Client: Which surface does this nanobody cover on its target, a hemerythrin-like metal-binding protein?

Target: MAFLKWSESLSVHVTEIDEQHQKLIQLINTLHDAMLEKKGKEVLGKILDELAAYTVYHFSTEEKYMEQCGYPGLAFHKKEHDTFVGKVESLIQDYQANKLGITIELMTFLKDWVSNHIQITDKKYSDTFNKNGII

Starting binder: EVQLVESGGGVVQPGGSLRLSCAASGFTFYINSVYWYRQAAGIERELIARIIGDRFIYYVDSVKGRFTISRDNSENTMYLQMNSLRAEDTGLYYCAAMISPPYTGERLDYWGQGTLVTVSS

Predicted structure:
Amino acid sequence: MAFLKWSESLSVHVTEIDEQHQKLIQLINTLHDAMLEKKGKEVLGKILDELAAYTVYHFSTEEKYMEQCGYPGLAFHKKEHDTFVGKVESLIQDYQANKLGITIELMTFLKDWVSNHIQITDKKYSDTFNKNGII
Amino acid sequence: EVQLVESGGGVVQPGGSLRLSCAASGFTFYINSVYWYRQAAGIERELIARIIGDRFIYYVDSVKGRFTISRDNSENTMYLQMNSLRAEDTGLYYCAAMISPPYTGERLDYWGQGTLVTVSS
Repeated sequence: MAFLKWSESLSVHVTEIDEQHQKLIQLINTLHDAMLEKKGKEVLGKILDELAAYTVYHFSTEEKYMEQCGYPGLAFHKKEHDTFVGKVESLIQDYQANKLGITIELMTFLKDWVSNHIQITDKKYSDTFNKNGII
Repeated sequence: EVQLVESGGGVVQPGGSLRLSCAASGFTFYINSVYWYRQAAGIERELIARIIGDRFIYYVDSVKGRFTISRDNSENTMYLQMNSLRAEDTGLYYCAAMISPPYTGERLDYWGQGTLVTVSS
């Protein structure tokens, strides 16, 4: 069973972004499953790096479109992105320094943050993007 | 064919500097993340520096303040500036790149062959 499931209720009505959200969900599920399977620190660390890299890529895609569309919510949205990226960076630094492990509490935080951000914050740009031909 | 090729290694005295380069060729995708690893004789390789996008930089404590990772996207080249070199920095230095292309489920890891750095008096 997937730790975080994609459903059409998560769609932001932009094909490229929906695909990126699904990839982000896949990476979260991969990290969660590797944690439950007790994979070694190097395996978990690589999955965490992959998640961080994809997060930066994905947020850059959204922010680019928000700039192109003149989306008035860009500043607030980018602040949520920057806050989450800061938490992910702290996580990977502490994990590399052997100061923490990957726990269910951490995985729950990642799951809840991503699903809430998509459902609440990302959906706010849907109409603006669609009106500007981003579909 | 996608390749990473390191260069810039050599022999240098303690306190000296070297600049390593990692040239990427054959890439049709943007390189999202760049890693530098170091391997001393008889030891497993160690991640020493990483840059994710142009935003998140990690250095292992032993190189903080002495090494700087950077990238030049216009030339598809990644760098490691190494200052204040010490005997313990001697080893084989590898670059690696991780690519997560949009719309695919695959992670693509690429590695160079390594360039030797020797710090000795």

Consultant: A helical face mixing nonpolar and acidic side chains. The structures and each edit's effects are computed, not measured. Numbering is sequential along each chain, and the template is the best design so far.

Client: Binder Phe56 in CDR2 touches target Val56, Val85 and Glu89; Ser100 in CDR3 grazes target Glu50. Is F56I with S100Y a help, a hindrance, or neither?

Consultant: A large predicted help, and this becomes the template. The binder shifts, Ile56 meeting target Val85, Glu89 and Ile92, and Tyr100 covering target Ala53, Tyr54 and Tyr57. Added nonpolar burial probably contributes, though neither edit is isolated.

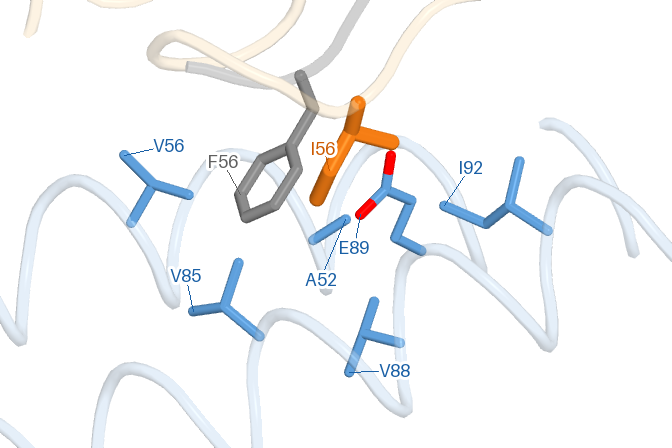
F56I beside target Ala52, Val56, Val85, Val88, Glu89 and Ile92, with the old side chain gray, the new orange and the target blue. The close-ups each come from a single predicted structure, whose polar contacts are dashed; the text follows the consensus of the predictions, so the two can differ.

Client: Binder Arg55 touches target Val85 and salt-bridges Glu89, beside Ile56's patch. Does the R55A, I56D design hold on more tightly?

Consultant: Seemingly not; its predicted grip loosens greatly. No reliable placement emerges. Aspartate plausibly suits neither the nonpolar patch nor the acidic target Glu89.

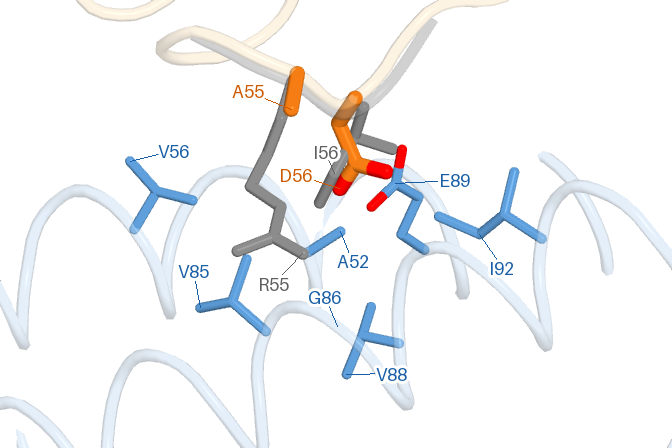
R55A and I56D laid onto the template's pose, with target Ala52, Val56, Val85, Gly86, Val88, Glu89 and Ile92.

Client: Binder Tyr100 lies against target Ala53, Tyr54 and Tyr57. What would you expect from Y100W?

Consultant: Expect much weaker binding. Tryptophan keeps those partners, so the contacts don't explain it; extra bulk or the missing hydroxyl may matter.

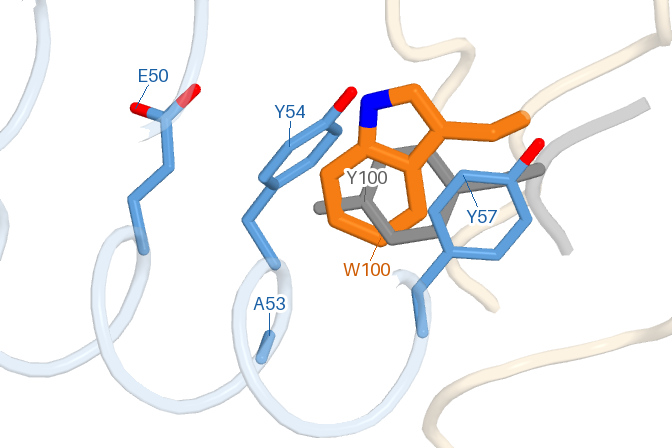
Y100W with target Glu50, Ala53, Tyr54 and Tyr57.

Client: Binder Asn32 in CDR1 hydrogen-bonds to target Ala53's backbone, while Arg55 pairs with target Glu89. Characterise the outcome of N32V with R55G.

Consultant: Roughly unchanged predicted binding, so the template stays. Val32 meets target Ala53 and Tyr57, and binder Tyr30 reaches target Val56 and Ser60. New packing may offset the lost polar bonds.

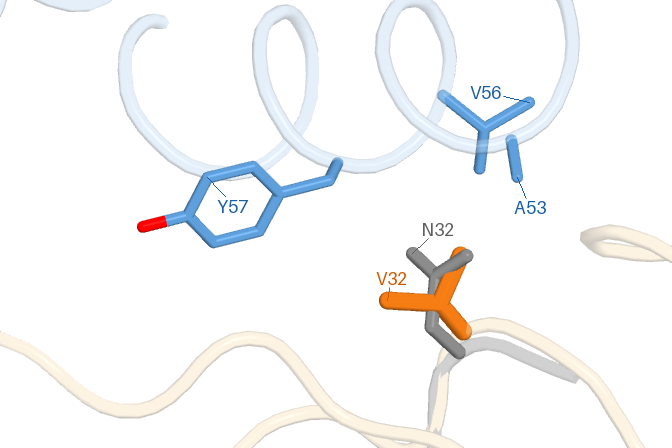
N32V with target Ala53, Val56 and Tyr57.

Client: In CDR2, Arg50 salt-bridges target Asp49 and Tyr58 rests on target Gln96. Your verdict on R50Y with Y58N?

Consultant: A large predicted hindrance. Both replacements hydrogen-bond to the same partners, perhaps poor substitutes for a charge pair and ring packing. Binder Arg55 also swaps target Glu89 for Asp82, nearing positively charged Lys78.

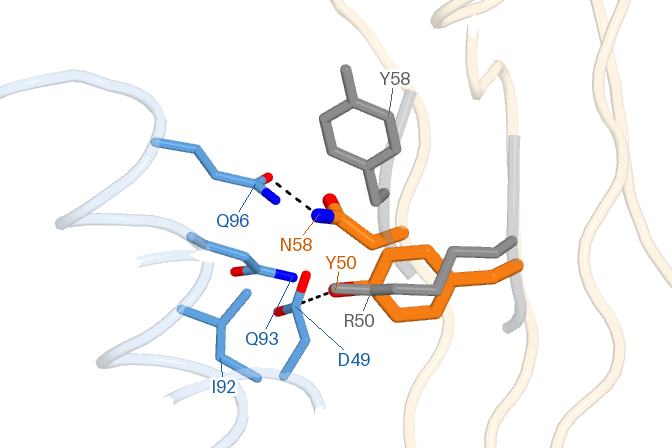
R50Y and Y58N with target Asp49, Ile92, Gln93 and Gln96.

Client: Binder Tyr30 has no lasting target contact. Does the Y30D design hold on more tightly?

Consultant: Seemingly yes, as modelled, and Y30D joins the template. Asp30 has no steady partner here either, though binder Asn32 now nestles against target Ala53. The benefit may be indirect.

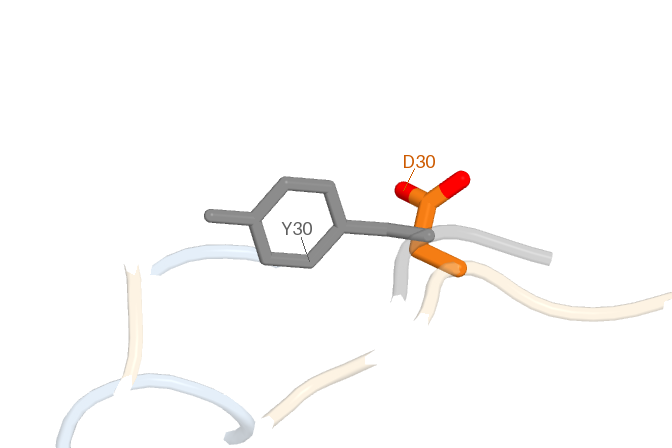
Y30D, with no target residue near enough to draw.

Client: Binder Asn32 bonds to target Ala53, and Tyr100 covers target Ala53, Tyr54 and Tyr57. What would you expect from N32F with Y100F?

Consultant: Expect far weaker binding. Phe32 touches target Tyr57, which Phe100 no longer reaches. Phenylalanine's side chain cannot hydrogen-bond, but valine at binder position 32 is tolerated alongside R55G, so that is probably only part of it.

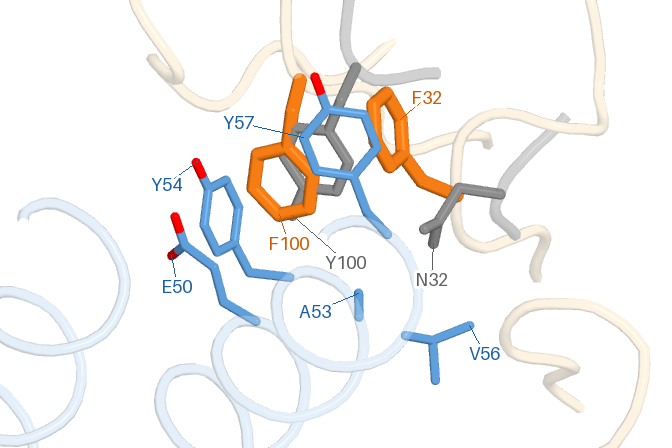
N32F and Y100F with target Glu50, Ala53, Tyr54, Val56 and Tyr57.

Client: Binder Gly53 skims target Val56, near Asn32's backbone partner. Characterise N32Y with G53Y.

Consultant: Severely impaired binding is predicted. Tyr53 contacts target Val56 and Tyr57, but Tyr32 finds no stable partner and the binder shifts. Two added rings may crowd this spot.

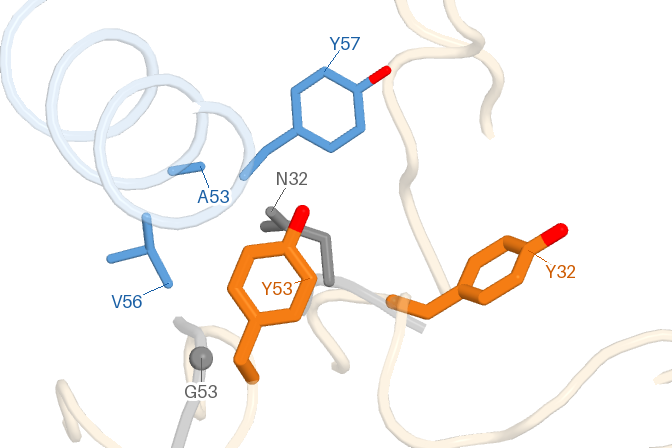
N32Y and G53Y with target Ala53, Val56 and Tyr57.

Client: Binder Tyr103 leans on target Glu16, and Tyr100 on the patch around target Tyr54. Is Y100T with Y103D a help or a hindrance?

Consultant: A major predicted hindrance. Neither replacement keeps steady contact, and the binder moves. Losing both rings probably strips CDR3 of its packing surface.

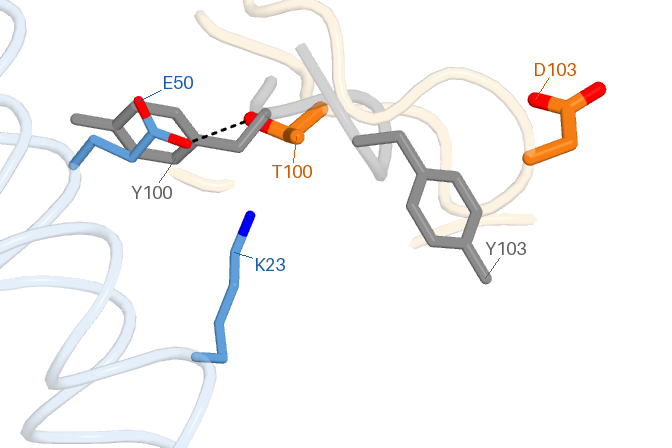
Y100T and Y103D with target Lys23 and Glu50, the old binder laid onto the new pose.

Client: Binder Gly105 in CDR3 brushes target Lys23. Does the G105S design grip more tightly?

Consultant: Seemingly not; its modelled grip loosens sharply. Serine makes no lasting contact, and binder Asn32 loses its packing against target Ala53. The contacts explain little; perhaps the loop needs glycine's backbone freedom.

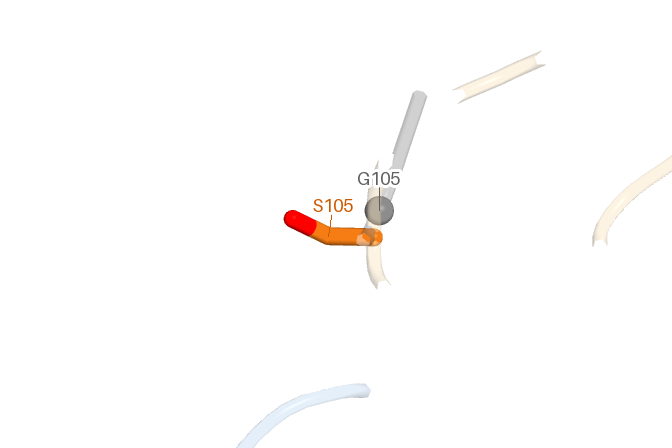
G105S, with no target residue near enough to draw.

Client: Binder Tyr58 touches target Gln96, and Tyr100 the target's Tyr54 patch. What would you expect from Y58H with Y100W?

Consultant: Expect much weaker binding. Both keep their partners and His58 adds target Ile92, but binder Asn32 releases target Ala53. Y100W is costly alone, so histidine's share is unclear.

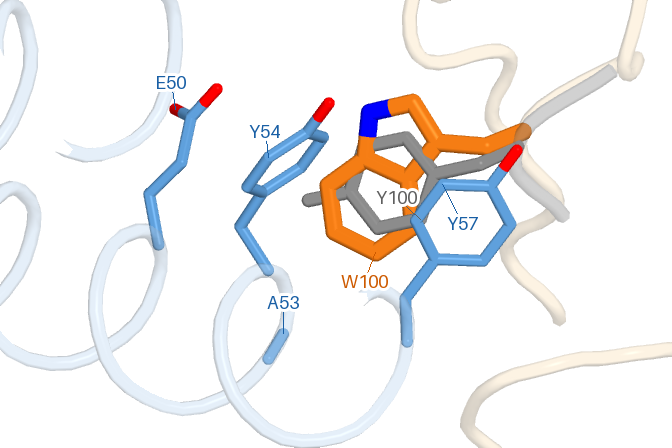
Y100W with target Glu50, Ala53, Tyr54 and Tyr57.

Client: Binder Ser33 grazes target Ala53, while Ile52 sits against target Asp49, Ala52 and Ala53. Characterise S33M with I52V.

Consultant: Greatly impaired predicted binding. Met33 only skims target Asp49 and Ala53, Val52 touches target Ala53 and Val56, and binder Asn32 loses its hydrogen bond. Resizing both side chains may spoil a close fit.

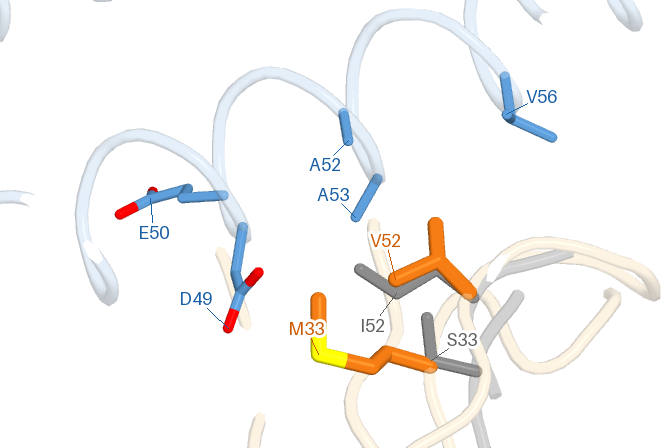
S33M and I52V with target Asp49, Glu50, Ala52, Ala53 and Val56.

Client: Binder Tyr100 covers the target's Tyr54 patch, and Gly105 brushes target Lys23. Your verdict on Y100G with G105D?

Consultant: A large predicted hindrance, leaving no trustworthy pose. Losing the ring and restricting the loop could each contribute.

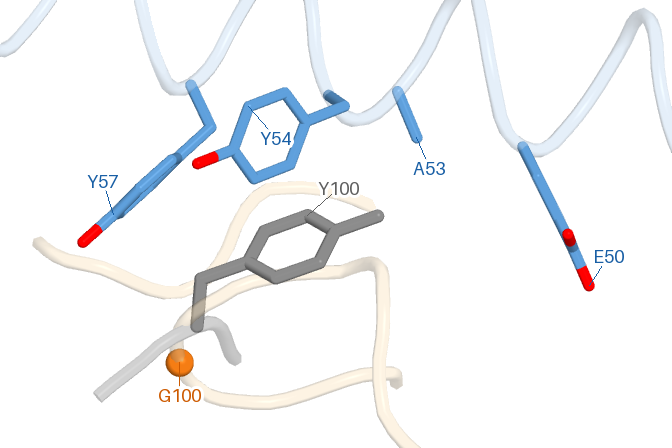
Y100G with target Glu50, Ala53, Tyr54 and Tyr57.

Client: Binder Arg50 pairs with target Asp49, and Tyr100 meets target Ala53, Tyr54 and Tyr57. Does R50H with Y100W hold more tightly?

Consultant: Seemingly not; its computed grip is far looser. His50 hardly reaches target Asp49, while Trp100 keeps the old partners. The lost salt bridge may compound tryptophan's cost.

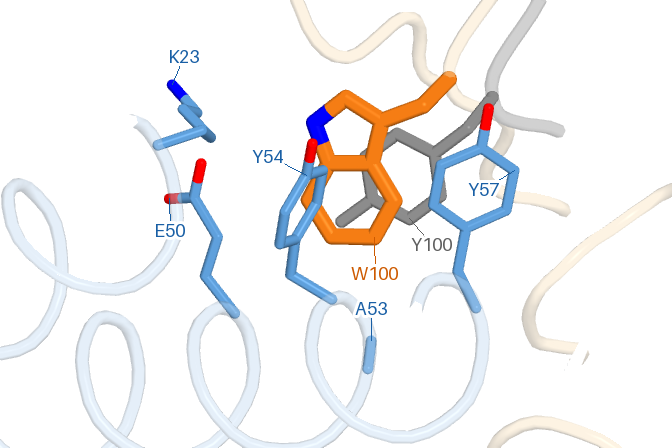
Y100W with target Lys23, Glu50, Ala53, Tyr54 and Tyr57.

Client: Binder Ser33 and Pro101 lightly touch target Ala53 and Tyr57, respectively. What would you expect from S33T with P101E?

Consultant: Expect stronger binding, probably; both edits enter the template. Their contacts stay marginal, while binder Arg55 adds packing against target Glu89. Subtle loop adjustment is possible, but neither edit can take sole credit.

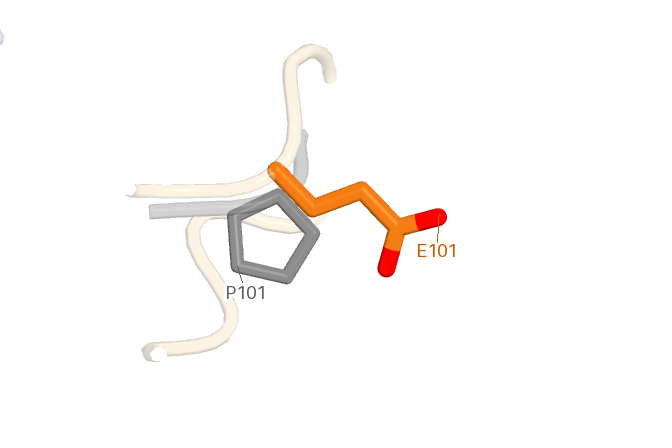
P101E, with no target residue near enough to draw.

Client: Binder Ile56 now rests against target Glu89 and Ile92. Characterise I56S.

Consultant: Severely impaired predicted binding, with no dependable placement. Small, polar serine presumably cannot replace isoleucine's nonpolar packing.

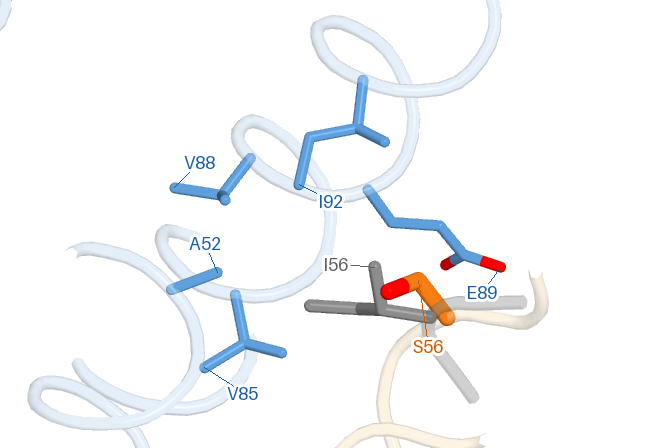
I56S laid onto the template's pose, with target Ala52, Val85, Val88, Glu89 and Ile92.

Client: Binder Arg50 still pairs with target Asp49, and Tyr100 covers the target's Tyr54 patch. Your verdict on R50Q with Y100F?

Consultant: A predicted hindrance. Gln50 hydrogen-bonds to target Asp49 and Phe100 adds target Glu50, but the binder shifts. It loses Asn32's hydrogen bond and a salt bridge the template now has between Asp30 and target Lys64. These polar losses may outweigh the added packing.

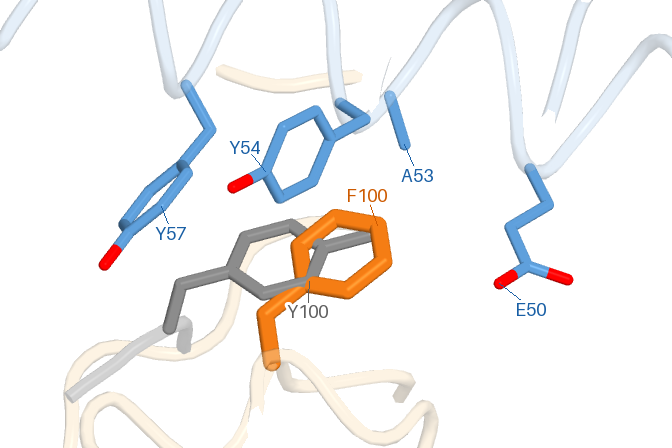
Y100F with target Glu50, Ala53, Tyr54 and Tyr57.

Client: Binder Gly53 skims target Val56, and Tyr100 spans target Ala53, Tyr54 and Tyr57. Does G53Q with Y100N hold more tightly?

Consultant: Seemingly not; its predicted grip loosens greatly. In a shifted pose, Gln53 hydrogen-bonds to target Ala53's backbone and Asn100 to target Glu50. Those bonds apparently cannot make up for the lost ring and altered fit.

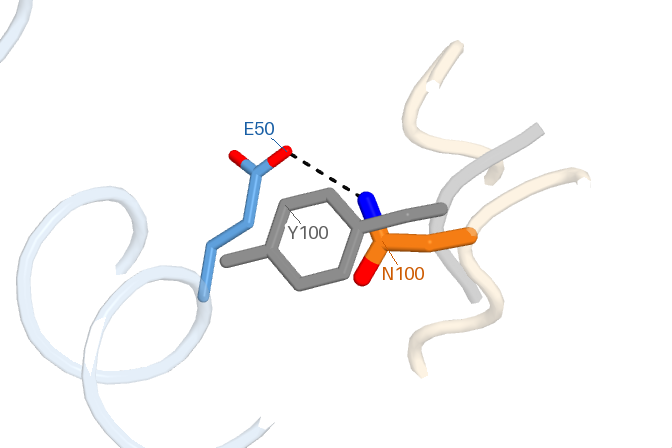
Y100N with target Glu50, the old binder laid onto the new pose.

Client: Which design ranks highest overall?

Consultant: The one carrying Y30D, S33T, F56I, S100Y and P101E. It ranks far above the start, with a confidently predicted interface.

Its sequence: EVQLVESGGGVVQPGGSLRLSCAASGFTFDINTVYWYRQAAGIERELIARIIGDRIIYYVDSVKGRFTISRDNSENTMYLQMNSLRAEDTGLYYCAAMIYEPYTGERLDYWGQGTLVTVSS

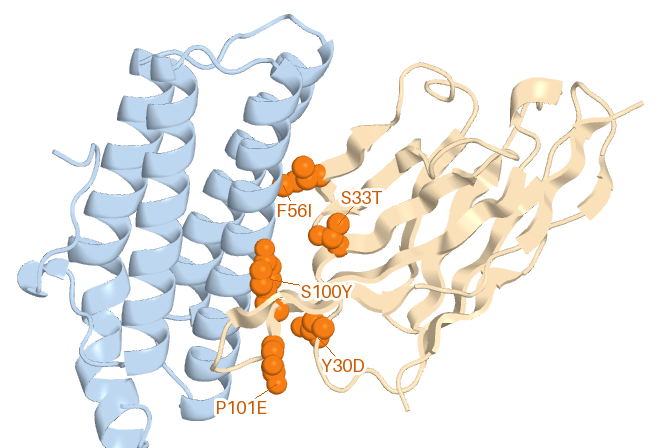
The final complex, target pale blue and binder pale orange, with side chains differing from the start as orange spheres.

Client: So what does this target want from a binder?

Consultant: The predictions favor tyrosine at binder position 100, over target Ala53, Tyr54 and Tyr57, and nonpolar isoleucine at 56, against target Glu89 and Ile92. Single edits support both, along with binder Gly105 and Asp30.

Paired edits suggest, less firmly, keeping binder Ile52 over target Ala52 and Ala53, positive Arg50 opposite target Asp49, and aromatic Tyr58 and Tyr103 against target Gln96 and Glu16. Binder Thr33 and Glu101 are favored together, while Asn32 and Arg55 supply polar bonds that seem replaceable.

On the binder, the predictions argue against tryptophan or small residues at 100, small polar residues at 56, added bulk at 53, and replacing glycine at 105.